Engineer: This site on Ribonuclease H mixes acidic, basic and neutral polar groups with exposed aromatic rings. A binder has to cover the rings while compensating each polar group for the water it displaces. Our starting point is a helical minibinder of 69 residues.

The target sequence: MSESRSMVEIFSDGACSGNPGPGGFGTLLRCGERVRELSGFDPETTNNRMELLGAIAGLEALTRPCRVRLTTDSQYVCKGMTEWIHGWQKKGWKNSKKEDVANRDLWERLLVLVSKHEVSWHWVRGHAGHAENERCDELARQAIADGCSSVV

The starting binder: DRRGMTEAELLREVDRIVDAFERRVARGELERAALDFFANNDASNLVFEYQSRNPRARALYDAFFEALQ

Co-folded model of the target and the binder:
């Protein structure tokens, strides 16, 4: 059957010890019975950057165009992609001070990835019993713990 | 983070969050405060959850949403 009928579920969560500070993301991809987990660490970042990178990592892991349901507990990511992005593009990615919109680099990467797939964005409340969101939180926190230990 | 807190404790926590961010806005830090607010998922989610019951929380959330558009 056609691959375009399959939905890939992506769940992501970011975490950061401080703002800025050490941060990590956790990402879970599911297609049918297949599950893949990803994580990453950055020694000096922000929570918003890790939330964006978690979504980016999930979409980057796809090897061909997919129908994607992407779930996050980040209102920043969800509202950015569903509401704010249109104004940012119209204004050339400049805020009222004529400076680049925060995290423009990651927003532009995300836009390229979203153009390759059919992505719907879904928000869930964090720490509310959503198993996949909680797993992504665990992955993010583990990435921070592992990254901080390797620095000693 | 919110596990084990009563609704009364959560409502007081919303007030504390709103107080802190309102002070930053009063210092002229509107956009930076909005970015920091949304970077703190626990704070922004709690404020969003209680905005219908707390007019200051609703006003703050709306102001921060508009600041990032």

How should I read the outcomes?

Analyst: The structures and binding effects are all predictions rather than measurements, and they may be mistaken. Each variant is compared with the parent sequence, meaning the best design so far, and every substitution is in the binder.

Engineer: The binder's last residue, Q69, rests against target W84. What does Q69→V do?

Analyst: It gives a predicted loss, and the binder can no longer be placed reliably. A branched, nonpolar side chain may suit this chain end less well than flexible, polar glutamine.

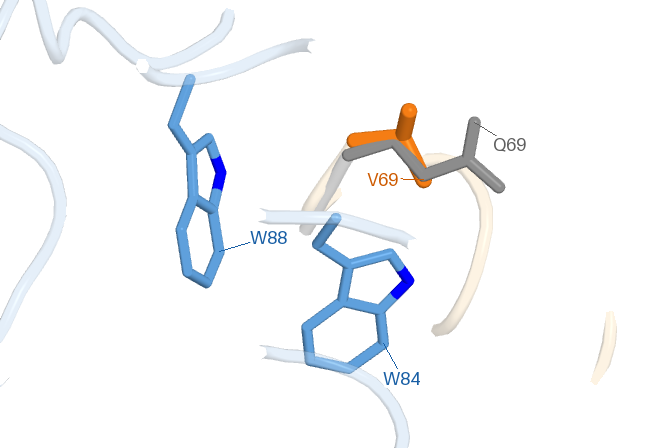
Q69→V near target W84 and W88, with the old side chain gray, the new one orange and target residues blue. Each close-up shows one of several predicted models, with close polar atoms joined by dashes; the discussion ignores those that don't recur across predictions.

Engineer: Y61, in binder helix 4, hydrogen-bonds to target Q75. How does Y61→L fare?

Analyst: It scores level with the parent sequence, which stays. Leucine has no lasting contact, and binder N45 also loses its bond to Q75. Possibly in compensation, binder F48 meets target K79, and binder R2 leaves the like charge of target R125.

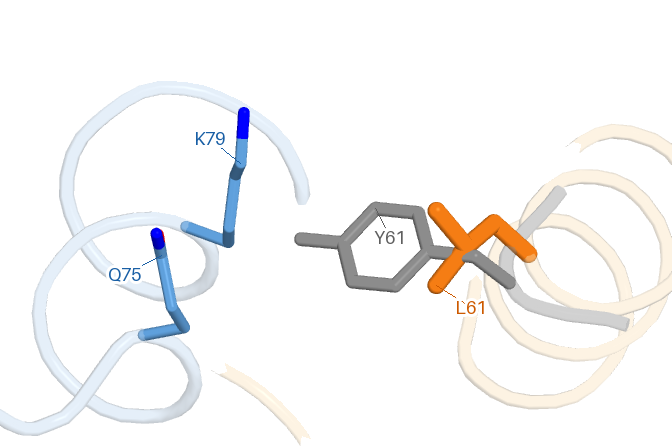
Y61→L beside target Q75 and K79.

Engineer: In helix 2, L35 lies against target Y76 and A102, and its backbone bonds to N48. What about L35→D?

Analyst: That variant is less likely to bind, by the model. Its position on the target is uncertain. Aspartate probably pays heavily to shed water where leucine covers nonpolar surface.

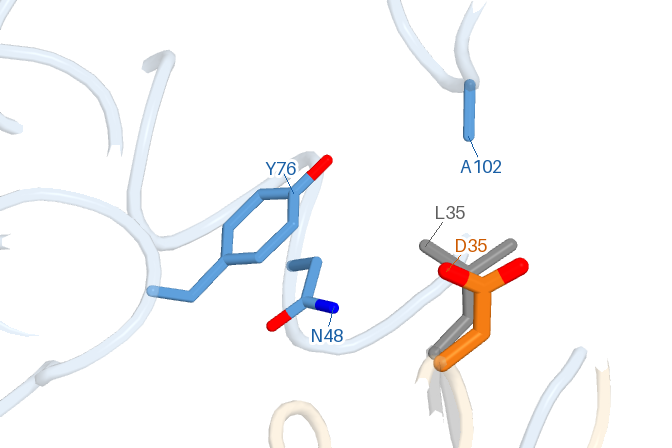
L35→D with target N48, Y76 and A102.

Engineer: L68, in helix 4, touches target W84 and makes a backbone hydrogen bond to W88. What follows from L68→P?

Analyst: A large predicted loss, with no dependable bound arrangement. Proline lacks an amide hydrogen and constrains the backbone, so it may distort the helix end that meets both tryptophans.

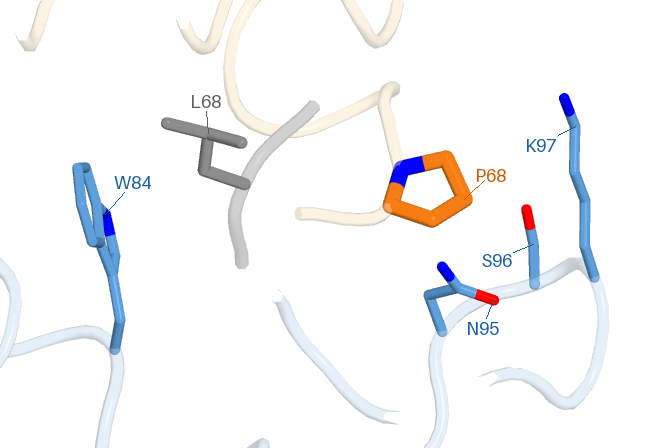
L68→P laid onto the earlier design's pose, with target W84, N95, S96 and K97.

Engineer: N41, in helix 3, hydrogen-bonds to target E51 and D73. How does N41→Y compare?

Analyst: It scores below the parent sequence. No convincing complex emerges, so I can only infer that a bulky, uncharged ring fits poorly among these carboxylates.

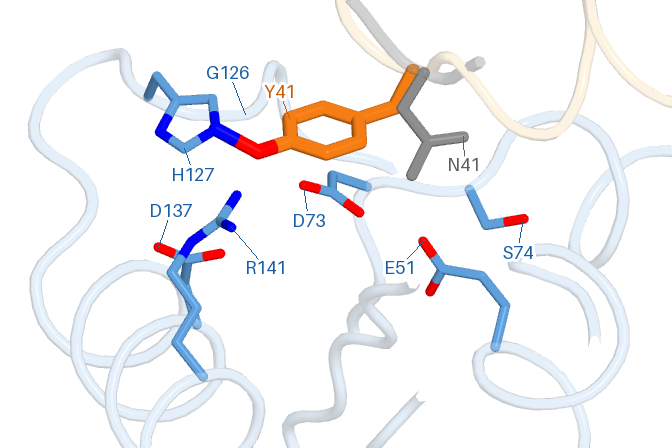
N41→Y amid target residues including E51, D73, S74 and H127.

Engineer: F65, in helix 4, sits against target K79, E83 and W84. And F65→Y?

Analyst: The predicted effect is neutral, so phenylalanine stays. Tyrosine keeps those contacts and adds a hydrogen bond to E83, while binder L68 reaches target Y76. The new bond may only repay the cost of displacing water.

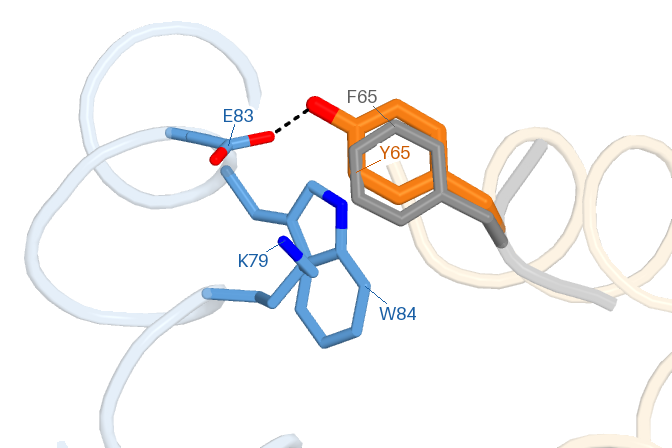
F65→Y against target K79, E83 and W84.

Engineer: Back at Y61, with its bond to target Q75, what does Y61→R do?

Analyst: The modelled interaction gets weaker, and the binder's placement becomes unclear. Since leucine is tolerated, the missing tyrosine bond is an unlikely cause. Positive charge near target K79 is a more plausible one.

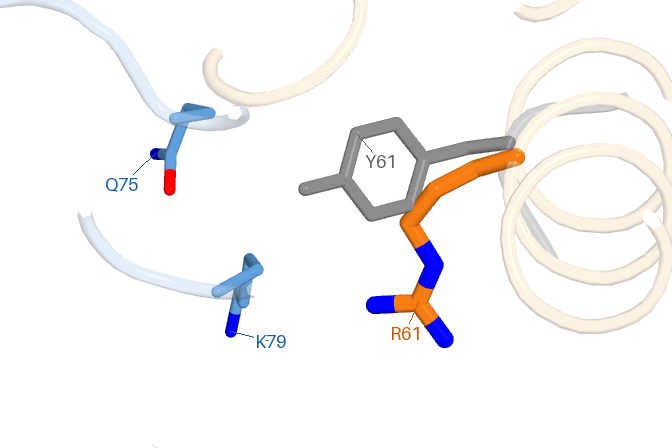
Y61→R near target Q75 and K79.

Engineer: F38, in helix 2, nestles among target Q75, Y76 and W84. What happens with F38→H?

Analyst: The predicted effect is negative, and there is no trustworthy structure to read contacts from. Histidine is smaller and more polar, so it probably covers this aromatic patch less well.

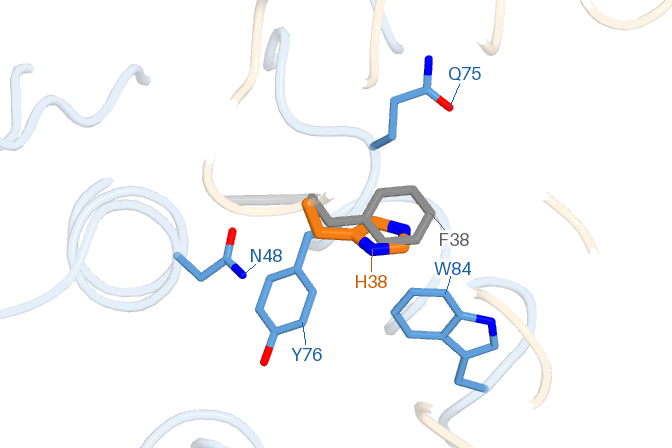
F38→H with target N48, Q75, Y76 and W84.

Engineer: Next door, A39 bonds to target N47 through its backbone. What about A39→D?

Analyst: This variant scores far above the starting design and becomes the parent sequence. Aspartate contacts target N19 and N48, and hydrogen-bonds to T46, N48 and the backbones of N47 and N48. Binder N41 gains a bond to target N47, binder N45 trades target Q75 for the D73 backbone, and binder F48 meets target W123, although binder L35 loses its backbone bond. The likely reason is that a short carboxylate can accept bonds from several clustered donors, which alanine's methyl cannot do.

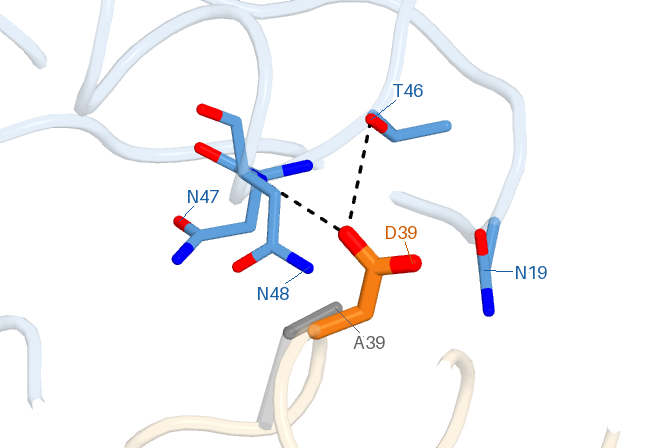
A39→D among target N19, T46, N47 and N48.

Engineer: N41 now bonds to target N47, E51 and D73. How does N41→K fare?

Analyst: The modelled interaction gets stronger, and the substitution is carried forward. Lysine forms salt bridges with target D13, E51 and D73, lying against the latter two. Its flexible chain presumably delivers a positive charge into this acidic cluster, where asparagine offers only neutral bonds.

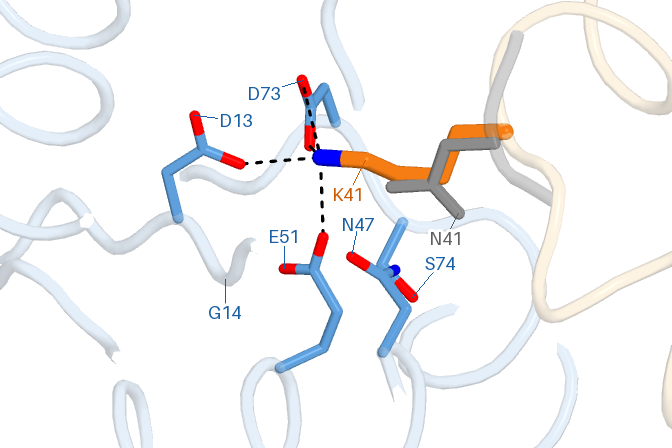
N41→K with target D13, G14, N47, E51, D73 and S74.

Engineer: E31, in helix 2, hydrogen-bonds to target N95 and sits near the like charge of E99. What does E31→T give?

Analyst: The variant is much less likely to bind, by the model. Threonine only grazes target K97 and makes no bond to N95. It may be too short to reach this loop, and its branching is also less favorable in a helix.

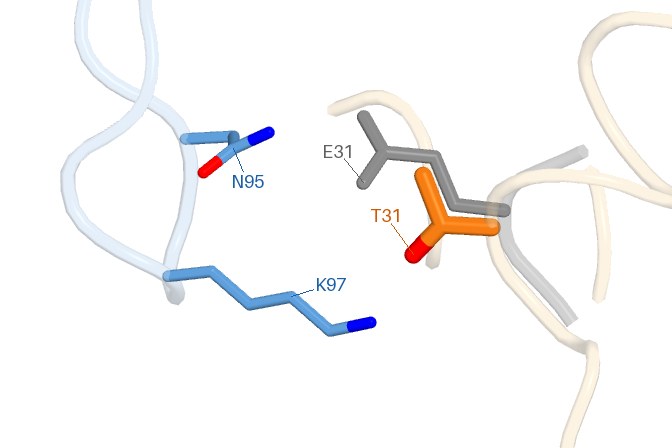
E31→T near target N95 and K97.

Engineer: F65 still lies against target K79, E83 and W84, now with a backbone bond to W84. And F65→E?

Analyst: A predicted gain, so it joins the parent sequence. Glutamate stays against K79 and W84, forming a salt bridge with the first and a hydrogen bond with the second. These seem to outweigh repulsion from nearby E83. Other shifts may contribute: binder Y61 meets target K79, binder L68 meets target Y76, and binder E31 exchanges its bond to target N95 for a salt bridge with K97.

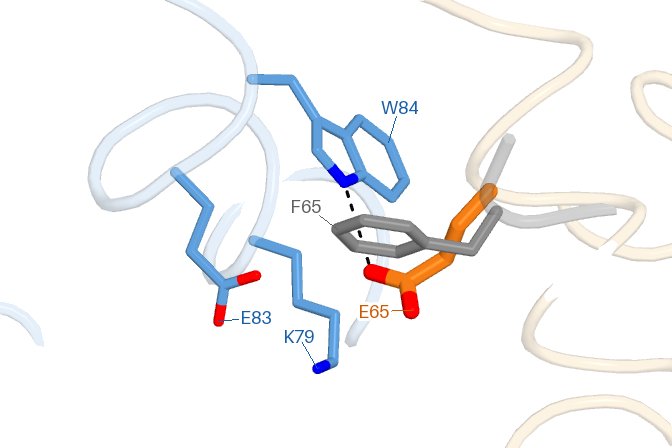
F65→E beside target K79, E83 and W84.

Engineer: F38 currently touches target Y76 and W84. How does F38→Y compare?

Analyst: It scores about the same and is not kept. Tyrosine holds both contacts and adds target Q75. Binder E31 switches from target K97 back to N95, and binder E65 loses its bond to W84. Taken with histidine, this suggests that the six-membered ring matters and a hydroxyl adds little.

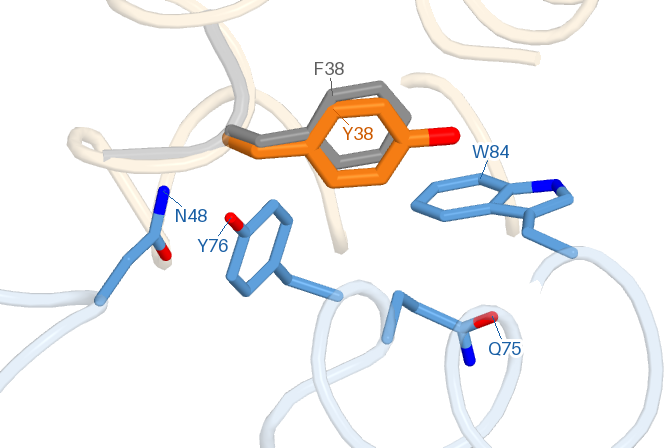
F38→Y among target N48, Q75, Y76 and W84.

Engineer: In the parent sequence, E31 lies along target K97 and forms a salt bridge with it. What about E31→Q?

Analyst: The modelled interaction is essentially unchanged, and glutamate stays. Glutamine still lies along K97 without the salt bridge. Set beside threonine, that points to length or helix compatibility mattering more than charge.

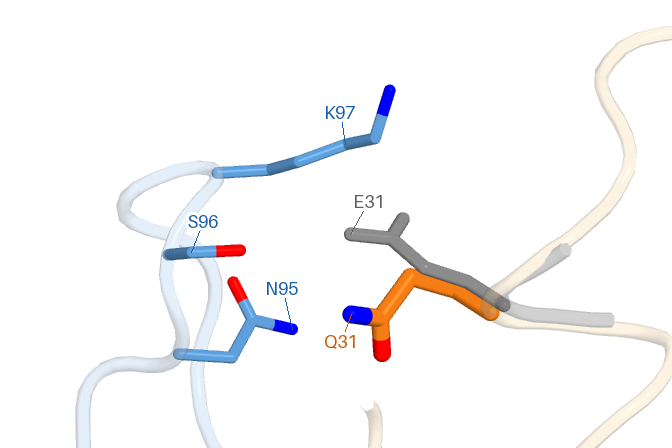
E31→Q with target N95, S96 and K97.

Engineer: K41 pairs with target D13, E51 and D73, bonds to the G14 backbone and touches S74. What does K41→L do?

Analyst: The predicted effect is strongly negative. Leucine touches D73 and S74 but makes none of those polar interactions. Binder E31 also loses its salt bridge, though binder D39 regains a bond to the backbone of target N47. Leucine probably covers acidic groups without compensating their charge.

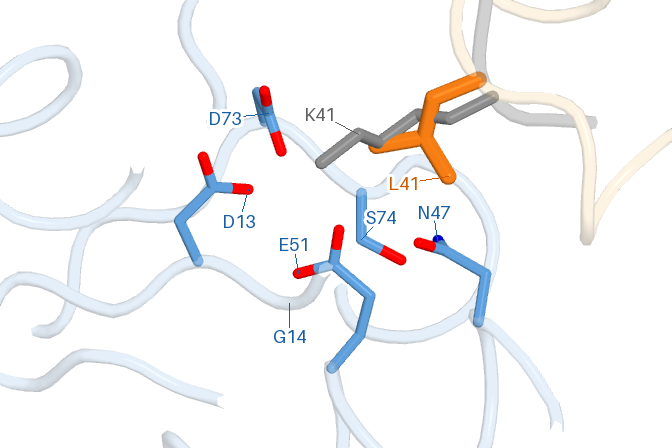
K41→L amid target D13, G14, N47, E51, D73 and S74.

Engineer: Terminal Q69 still rests on target W84. How does Q69→L turn out?

Analyst: It scores below the parent sequence. Leucine keeps the W84 contact and adds a backbone bond to target K91, so the contacts don't explain the result. As with valine, a nonpolar chain end may be the liability.

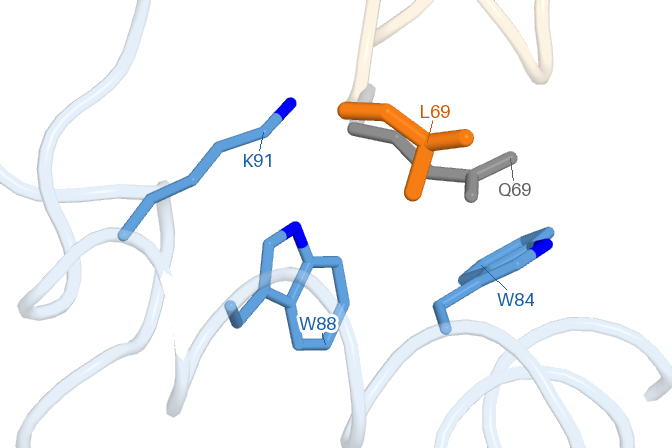
Q69→L near target W84, W88 and K91.

Engineer: Y61 now both bonds to target Q75 and leans on K79. What happens with Y61→F?

Analyst: Neither gain nor loss is predicted, so tyrosine remains. Phenylalanine keeps the K79 contact and gives up the Q75 bond, which again appears dispensable.

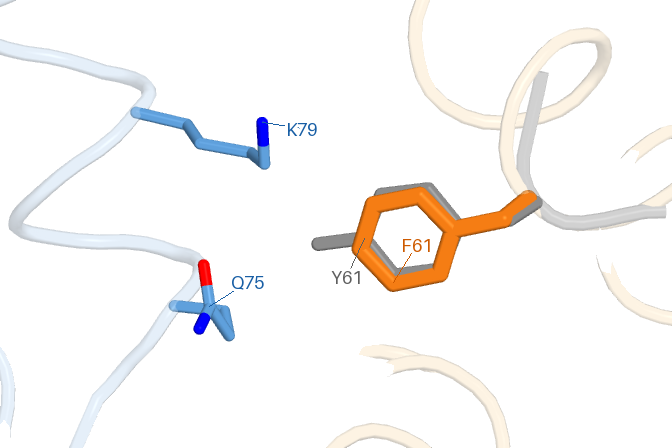
Y61→F beside target Q75 and K79.

Engineer: D42, in helix 3, only brushes target H127. And D42→T?

Analyst: By the model, it is about as likely to bind, and the parent sequence stands. Threonine finds no consistent partner, which suggests a position on the margin of the interface.

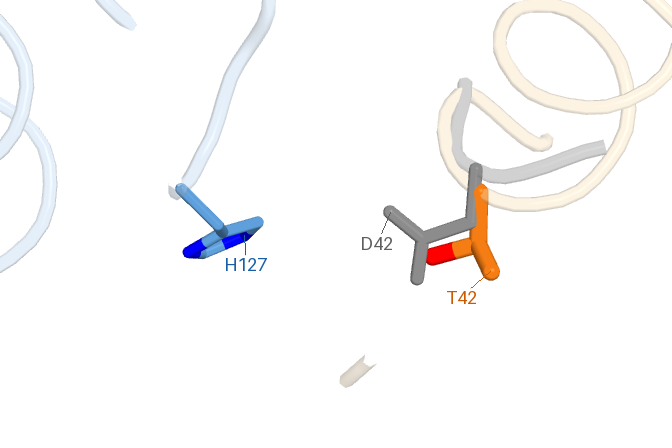
D42→T near target H127.

Engineer: E49, also in helix 3, lies against target W123 and R125, with a salt bridge to the arginine. What does E49→M give?

Analyst: It scores on a par with the parent sequence and is not adopted. Methionine touches only R125, while binder F38 picks up target Q75. The salt bridge may be worth little because water competes for both charges.

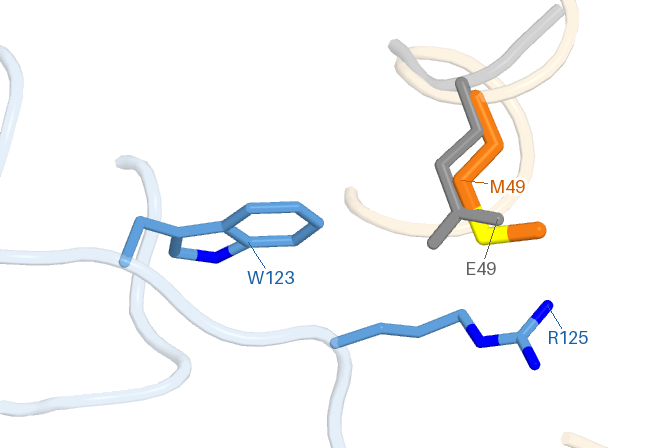
E49→M with target W123 and R125.

Engineer: Which design comes out best overall?

Analyst: The one carrying A39→D/N41→K/F65→E. It scores far above the start, and its interface is predicted with confidence.

Its sequence: DRRGMTEAELLREVDRIVDAFERRVARGELERAALDFFDNKDASNLVFEYQSRNPRARALYDAFEEALQ

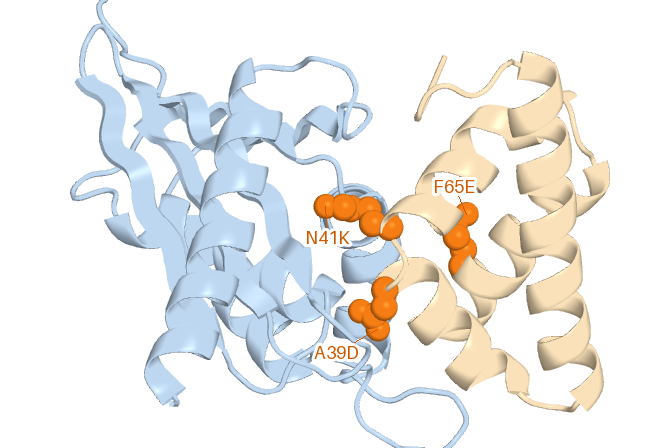
The whole final complex, target pale blue and binder pale orange, with the side chains of A39→D/N41→K/F65→E as orange spheres.

Engineer: What does this target want from a binder?

Analyst: The predictions favor charged side chains that meet several partners at once. Binder position 39 suits aspartate, accepting hydrogen bonds around target T46 and N48. Position 41 suits lysine, reaching target D13, E51 and D73. Position 65 suits glutamate, engaging target K79 and W84.

Around these, they favor keeping nonpolar cover: binder L35 on target A102, phenylalanine or tyrosine at 38 on target Y76 and W84, and binder L68 on those same rings. Position 31 does best with a long polar side chain, glutamate or glutamine, and position 69 with its glutamine. Positions 42, 49 and 61 tolerate the uncharged replacements tried, so a lone hydrogen bond or salt bridge need not be important.

They disfavor tyrosine or leucine at 41, aspartate at 35, histidine at 38, threonine at 31, arginine at 61, proline at 68, and valine or leucine at the binder's end.